# Antibody recognition of TsaE

Target, tRNA threonylcarbamoyladenosine biosynthesis protein TsaE from Nautiliaceae: MRIEVNSLEDLNKVTECIKKSGKNIVILSGTLGSGKTTLVKEFVKNEGLNDTVTSPTFAIQNIYADTVYHYDLYNKGSGEFLALGMLEELEKDGWHFLEWGEGLEEVLKTYGLDYLKIKITIDGNKRVYECLN

Starting Fv (heavy chain H: and light chain L:, each numbered sequentially; target residues carry no prefix): VH: EVQLVESGGGLVQPGGSLRLSCAASGFTFSSYGMNWVRQAPGKGLEWVGQISKFKKEDTTHYAESVKGRFTISRDDSKNSLYLQMNSLKTEDTAVYYCARRQRKLTFDIEYWGQGTTVTVSS VL: DIVMTQTPLSLSVTPGQPASISCKSSQSIPPELLEAFRNWVLQKPGQSPQRLIYELSKRDSGVPDRFSGSGSGTDFTLKISRVEAEDVGVYYCMQGLLSITFGQGTKLEIK

Modelled complex:
């Protein structure tokens, strides 16, 4: 499903795709500044949570209301994520958002951890979200 | 102290079956992934397979040489790991080691058992 | 299928001299993942295997600092700066990603 996002209403189509996927692990793919963290912010807001959402670029993991787990693998990478035993965190009930998580796809498939991939591209001045089930 | 003690090895004819056990102690057994590794006489180490648990479901993986013939299981209430070996071949003759991973879903072997010998011959 | 090619398969070393064992993986996993997957195992004569090096370069408890691991890409190396008599045994490289693959082993002997 391909969604051009020009408004919060368009972004909510992406959060609905996430909820309808039946998958609670979500890989967010896209360049720096493409809208990965913004999608997590809107998802958290739509769940009725008041947590302040920031990218955990240096902290590995942020947790919002014990229901949304947010990861950024940009600096630490997939290798350090695995070495720290963070794969086991993905067993926890709730939503898991992995910014820059493409490097984990083979590992997730190997362990049978179902995931949804959201690919974000910039096409001119537009942001295009692909919900790749 | 972590201890892994294999048992159930012995002499068996080709086509036969054998069940190996591994008694674990000194750690919370259910929190760790487990492996079986074998070593044929005078040969190197060969991974046989593994068992781990994700959301209370056992997940197993096997080397191609044993797939369809061997079954790994565990009983967390008895702190025990098992290897059921069916349709045994002379190539299955080896010392079989029980081995513990560092965590439930990690990619290592931290501890090795003492091994139990399986001999498959006519 | 992953193949781990270990060289040499046999070493005979004078005590006090260095030794080096190389391992090459056929696996095409991105290099940034490989550190978590790379181990060295030692099997002393008549004993079970024991972990020596984990996560490419971390020594297990009680392993002397004369042992070091390193590597990049598909290649990784175990070095012993000064071989001692107690180092006799078979050294295996090991790489895991759900399944585990061992090298063929390198038998270290003392001259």
């Amino acid at each position: 499903m391909r969604i051009e996002v020009n408004s919060l209403e368009d972004l909510n189509k992406v959060t609905e795709c996430i909820k309808k996927s039946g998958k609670n692990i979500v890989i967010l793919s896209g360049t720096l500044g493409s809208g990965k963290t913004t999608l997590v912010k809107e998802f958290v807001k739509n769940e009725g949570l008041n947590d302040t959402v920031t990218s955990p670029t240096f902290a590995i993991q942020n947790i919002y209301a014990d229901t949304v787990y947010h990861y950024d693998l940009y600096n630490k990478g997939s290798g350090e994520f695995l070495a720290l035993g963070m794969l086991e965190e993905l067993e926890k009930d709730g939503w898991h958002f992995l910014e820059w998580g493409e490097g984990l796809e083979e590992v997730l498939k190997t362990y049978g951890l179902d995931y949804l991939k959201i690919k974000i591209t910039i096409d001119g001045n537009k942001r295009v979200y692909e919900c790749l089930n | 102290e972590v201890q892994l003690v294999e048992s159930g090895g012995g002499l068996v004819q080709p086509g036969g079956s054998l069940r190996l056990s591994c008694a674990a102690s000194g750690f919370t057994f259910s929190s760790y992934g487990m492996n079986w590794v074998r070593q044929a006489p005078g040969k190197g180490l060969e991974w046989v397979g593994q068992i781990s648990k994700f959301k209370k479901e056992d997940t197993t993986h096997y080397a191609e040489s044993v797939k369809g013939r061997f079954t790994i299981s565990r009983d967390d209430s008895k702190n025990s790991l098992y290897l059921q070996m069916n349709s045994l071949k002379t190539e299955d003759t080896a010392v079989y080691y029980c081995a513990r991973r560092q965590r439930k879903l990690t990619f290592d072997i931290e501890y090795w058992g003492q091994g139990t010998t399986v001999t498959v011959s006519s | 299928d992953i193949v781990m090619t270990q060289t040499p398969l046999s070493l005979s070393v004078t005590p006090g001299q260095p030794a080096s064992i190389s391992c090459k993986s056929s696996q095409s996993i991105p290099p940034e993942l490989l550190e978590a997957f790379r181990n060295w195992v030692l099997q002393k004569p008549g004993q079970s295997p024991q972990r020596l090096i984990y996560e490419l370069s971390k020594r297990d408890s009680g392993v002397p600092d004369r042992f070091s691991g390193s590597g990049s890409g598909t290649d990784f190396t175990l070095k012993i700066s000064r071989v001692e008599a107690e180092d006799v045994g078979v050294y295996y490289c090991m790489q895991g990603l759900l399944s585990i693959t061992f090298g063929q082993g390198t038998k270290l002997e003392i001259k």

All structures and binding effects described here were predicted by computation, and none was measured in an experiment.

## 1. H:L105->F

The substitution H:L105->F, in CDR-H3, was favored by the calculation and entered the parent sequence. Leucine had rested against target residues L87, E88 and Y111; phenylalanine kept these neighbors and also reached E91. The larger ring probably filled the site better, outweighing the loss of backbone hydrogen bonds to E88 and of H:R103 packing against G85.

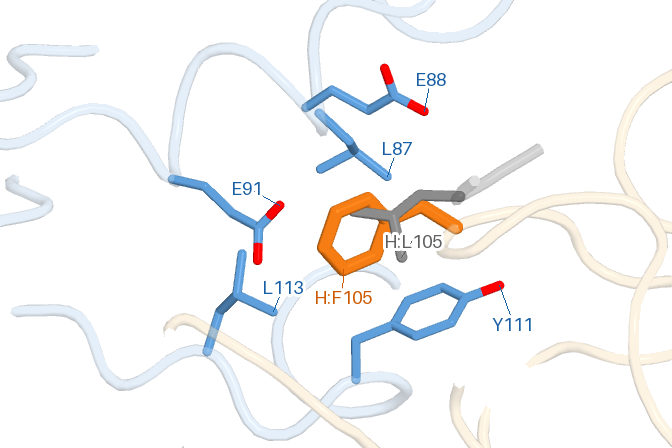
H:L105->F is shown with the old side chain in gray, the new one in orange, and target residues L87, E88, E91, Y111 and L113 in blue. Only one of the repeated predictions is pictured each time, with dashes for its possible hydrogen bonds; a bond that most other predictions lack is treated as absent in the text.

## 2. H:R101->V/H:K104->N/L:E32->N

The calculation strongly disfavored H:R101->V/H:K104->N/L:E32->N. In the parent sequence, H:R101 lay against Y111, H:K104 formed a salt bridge with E91, and L:E32 grazed G79. The mutant could not be placed reliably on the target. Removing positive charge beside an acidic helix may have contributed, but no substitution was tested alone.

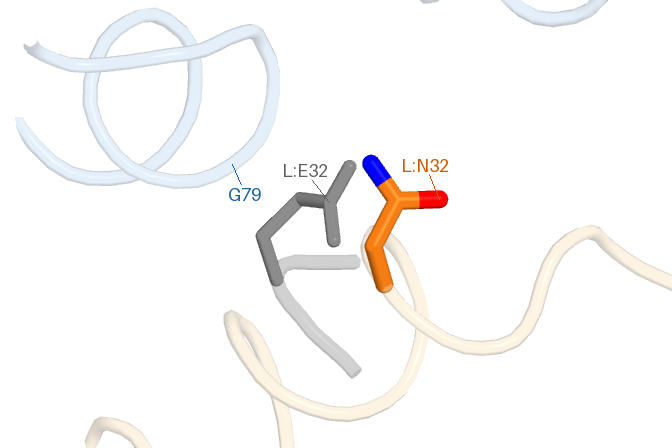
L:E32->N is shown beside target residue G79.

## 3. H:F54->N/L:L33->Y

H:F54->N/L:L33->Y was favored, and both substitutions were carried forward. In CDR-H2, asparagine exchanged packing against L90, E91 and L113 for hydrogen bonds to the backbone of Y111 and G112, while H:K55 and H:K56 gained salt bridges to D93 and D114, respectively. In CDR-L1, tyrosine retained the S78 contact, reached L82 and V107, and hydrogen-bonded to the G103 backbone. Both side chains apparently suited exposed main-chain groups, although their contributions could not be separated.

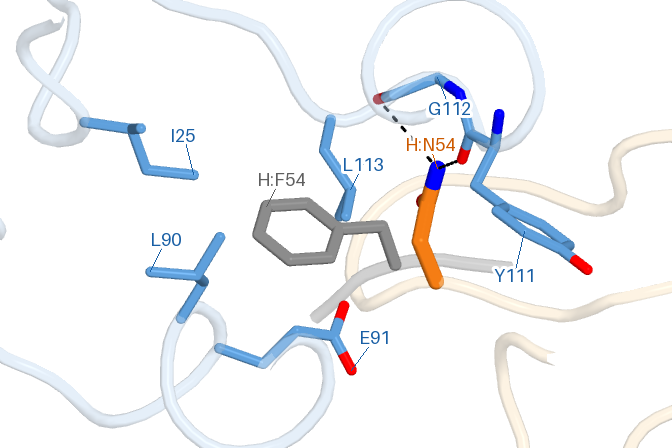
H:F54->N is shown with target residues I25, L90, E91, Y111, G112 and L113.

## 4. H:S52->N/L:L97->Y

The pair H:S52->N/L:L97->Y was strongly disfavored and was not retained. H:S52 had sat against Y111, whereas L:L97, in CDR-L3, only brushed E106. Both replacements added bulk, so crowding was possible, but no dependable model of the complex emerged to show it.

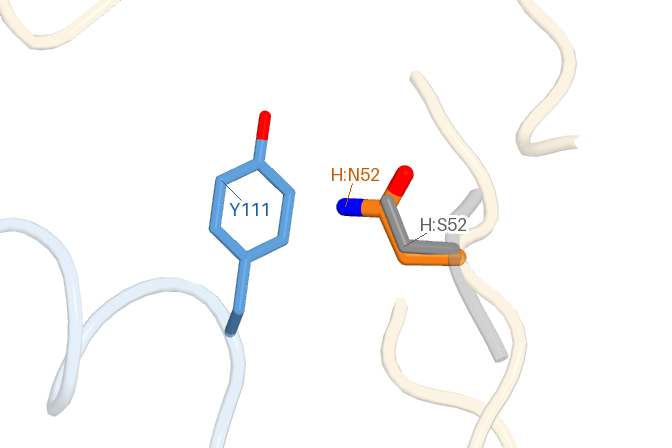
H:S52->N is overlaid on the parent sequence's pose, beside target residue Y111.

## 5. L:E32->D/L:L34->A/L:S99->T

The calculation was essentially indifferent to L:E32->D/L:L34->A/L:S99->T, and the parent sequence stood. L:D32 lacked the glutamate's packing against S78 and its backbone hydrogen bond with G79; the other two positions had no persistent target contact before or after. The lost interactions therefore seemed to contribute little.

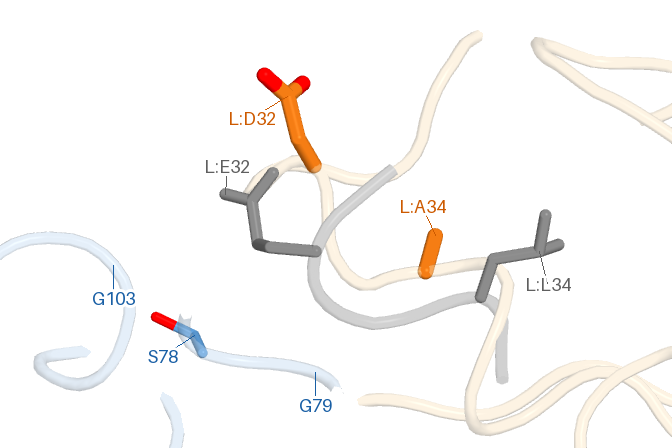
L:E32->D and L:L34->A are shown with target residues S78, G79 and G103.

## 6. L:F37->N

L:F37->N was disfavored by the calculation, so phenylalanine stayed. Its ring had leaned on L82 from CDR-L1, whereas asparagine made no lasting contact. A smaller, polar side chain was presumably a poor partner for this hydrophobic surface.

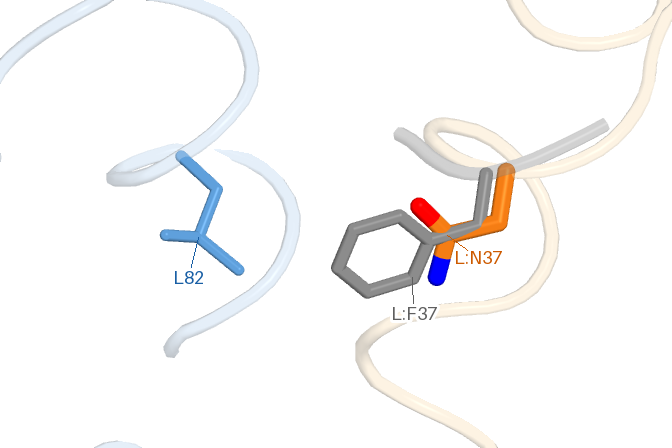
L:F37->N is shown beside target residue L82.

## 7. H:T106->S/L:A36->V/L:R38->I

The calculation favored H:T106->S/L:A36->V/L:R38->I, which became the parent sequence. Where alanine had only skimmed G79 and L82, L:V36 packed against both and against A83. H:S106 preserved a backbone hydrogen bond to Y111, and neither L:R38 nor L:I38 engaged the target steadily.

Elsewhere in CDR-H3, H:R101 met Y111, H:F107 met L82, and H:R103 traded a hydrogen bond to the A83 backbone for a salt bridge with E88. Closer packing by both loops plausibly explained the joint gain.

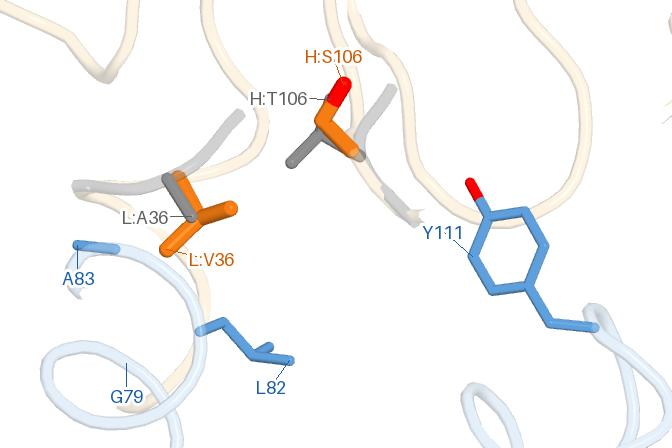
L:A36->V and H:T106->S are shown with target residues G79, L82, A83 and Y111.

## 8. L:E32->D

On its own, L:E32->D was about neutral and was not adopted. Aspartate kept both the S78 contact and the backbone hydrogen bond with G79, as might be expected of a conservative replacement. The salt bridge between H:R103 and E88 disappeared without evident cost.

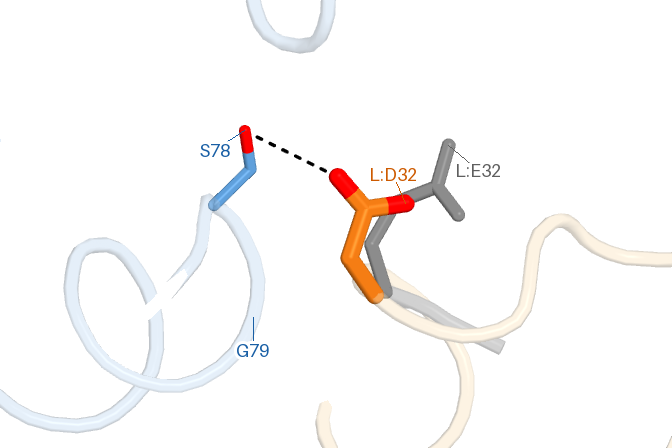
L:E32->D is shown beside target residues S78 and G79.

## 9. H:N54->S/L:E32->S

The mutant H:N54->S/L:E32->S was heavily disfavored and set aside. H:S54 bonded to the backbone of G112 but no longer to that of Y111, and L:S32 held G79 but released S78. Contacts of H:T59 with Y111, H:H61 with T110 and H:R103 with E88 also vanished. Since mutant 5 had lost the L:E32 contacts harmlessly, shortening H:N54 was the likelier cause.

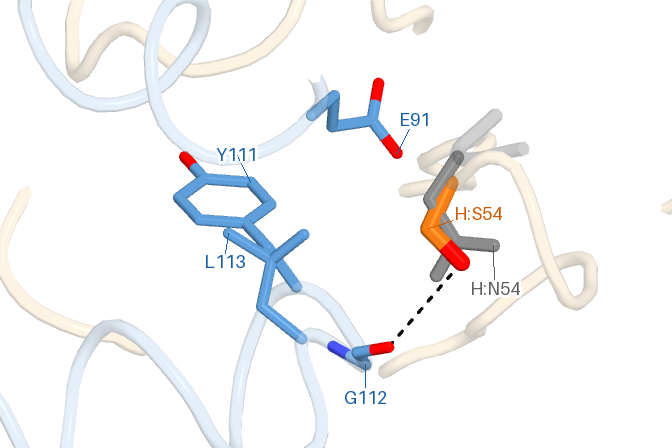
H:N54->S is shown with target residues E91, Y111, G112 and L113.

## 10. H:S106->T

The reversion H:S106->T was disfavored, and serine remained. The backbone hydrogen bond to Y111 survived, but H:R101 left Y111, and E88 lost its salt bridge with H:R103 and its bond to the H:F105 backbone. H:R103 returned to the A83 backbone. The extra methyl group may thus have shifted the surrounding loop.

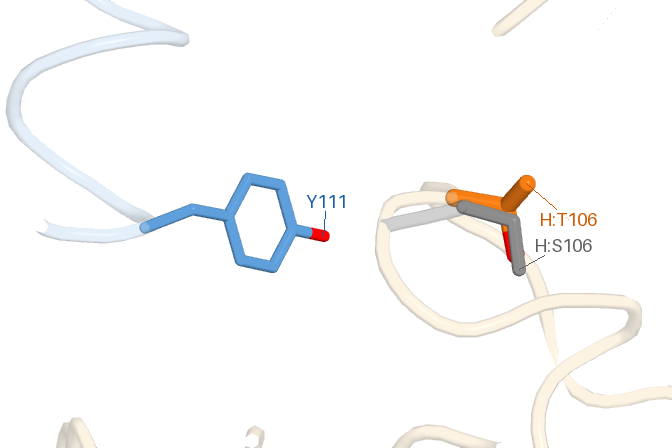
H:S106->T is shown beside target residue Y111.

## 11. H:S106->F

At the same position, H:S106->F was strongly disfavored by the calculation. Serine had bonded to Y111 through its backbone; with phenylalanine, no trustworthy arrangement of the complex was found. Together with the threonine result, this suggested room for only a small side chain.

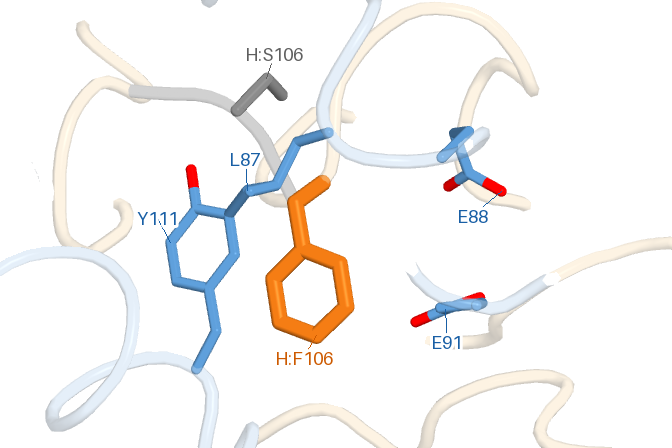
H:S106->F is shown with target residues L87, E88, E91 and Y111.

## 12. H:S52->F/H:N54->F/L:Y33->L

H:S52->F/H:N54->F/L:Y33->L was disfavored by a wide margin. H:F52 still touched Y111, but H:F54 gave up the hydrogen bonds to Y111 and G112 to lie against E91 and L113. L:L33 lost the bond to G103 and made only glancing contacts, and the salt bridges to D93 and D114 broke. Undoing mutant 3 probably accounted for part of the penalty, with the share of H:F52 unresolved.

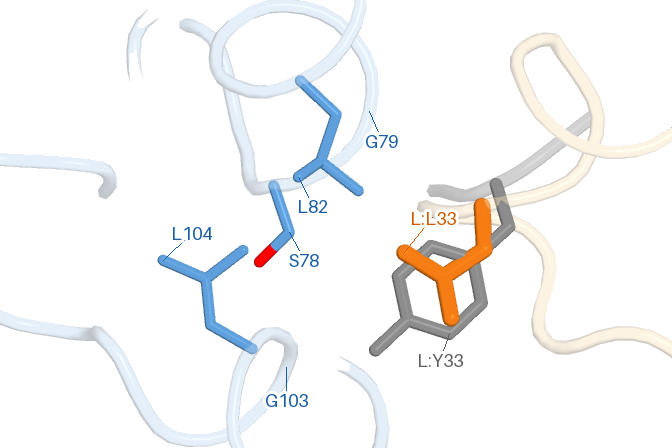
L:Y33->L is shown with target residues S78, G79, L82, G103 and L104.

## 13. H:F105->Y

The calculation sharply disfavored H:F105->Y. Phenylalanine had nestled among L87, E88, E91, Y111 and L113, but the mutant's placement was uncertain. The added hydroxyl may have lacked either space or a hydrogen-bonding partner in this site.

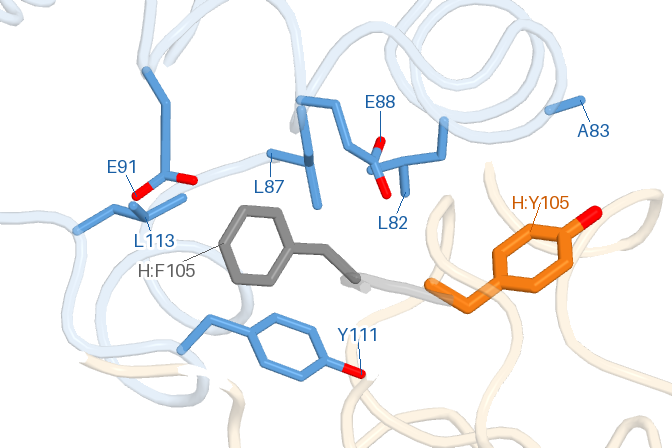
H:F105->Y is overlaid on the parent sequence's pose, among target residues L82, A83, L87, E88, E91, Y111 and L113.

## 14. L:L97->Y

L:L97->Y was favored by the calculation and joined the parent sequence. Leucine had made no stable contact, and tyrosine merely grazed E106, while packing of H:R101 on Y111 and L:Y33 on G103 was lost, along with the H:R103 salt bridge to E88. The contacts did not explain the gain. The result did point to H:S52->N as the liability in mutant 4, although the backgrounds differed.

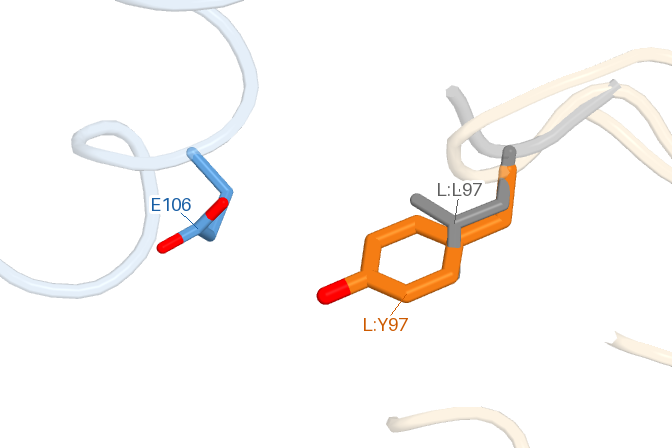
L:L97->Y is shown beside target residue E106.

## 15. H:R103->I/H:F107->L

The double substitution H:R103->I/H:F107->L was strongly disfavored. Arginine had hydrogen-bonded to the L82 backbone and lain along G85 and E88; isoleucine scarcely reached them. H:F107 had covered L82, V107 and Y111, whereas leucine only brushed Y111, and H:F105 also lost L113. Either shorter side chain could have loosened the fit of CDR-H3.

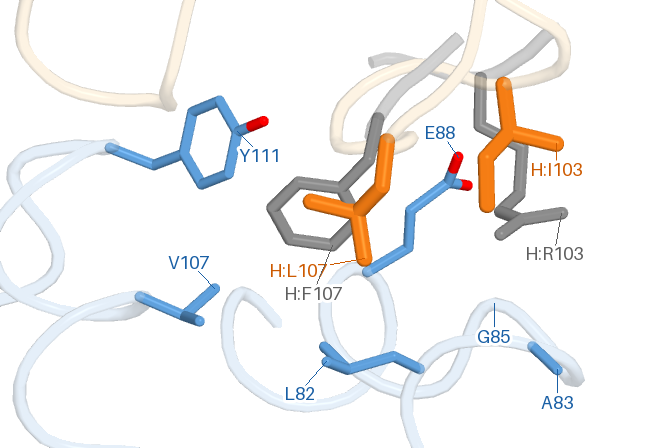
H:R103->I and H:F107->L are shown with target residues L82, A83, G85, E88, V107 and Y111.

## The final design and the preferences of TsaE

Mutant 14, which also carried the substitutions of mutants 1, 3 and 7, was the best overall. The calculation strongly favored it over the starting Fv, and its interface was predicted with moderate confidence.

Final sequence: VH: EVQLVESGGGLVQPGGSLRLSCAASGFTFSSYGMNWVRQAPGKGLEWVGQISKNKKEDTTHYAESVKGRFTISRDDSKNSLYLQMNSLKTEDTAVYYCARRQRKFSFDIEYWGQGTTVTVSS VL: DIVMTQTPLSLSVTPGQPASISCKSSQSIPPEYLEVFINWVLQKPGQSPQRLIYELSKRDSGVPDRFSGSGSGTDFTLKISRVEAEDVGVYYCMQGYLSITFGQGTKLEIK

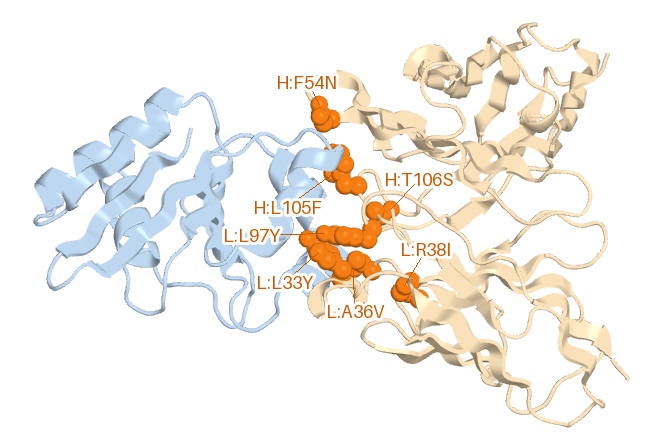
The final complex is shown with the target in pale blue, the binder in pale orange, and side chains that differ from the start as orange spheres.

The predictions favored an aromatic CDR-H3 core, with H:F105 between L87 and Y111, H:F107 against L82, V107 and Y111, and a small serine between them at H:106. Hydrophobic side chains suited the surface around L82: L:V36 arrived in a favored combination, and L:F37 was preferred to asparagine, although its direct contact did not persist in the final model. Tyrosine was preferred at L:97 for reasons that remained unclear.

Around this core, favored designs offered hydrogen bonds to the target backbone from H:N54, H:R103 and L:Y33, and paired H:K55, H:K56 and H:K104 with D93, D114 and E91, respectively. L:32 accepted either acidic residue. The predictions argued against a hydroxyl on H:F105 and added bulk at H:106. Less certainly, because the substitutions came in combinations, they also argued against enlarging H:S52, replacing H:N54, shrinking H:F107 or stripping CDR-H3 of its basic residues.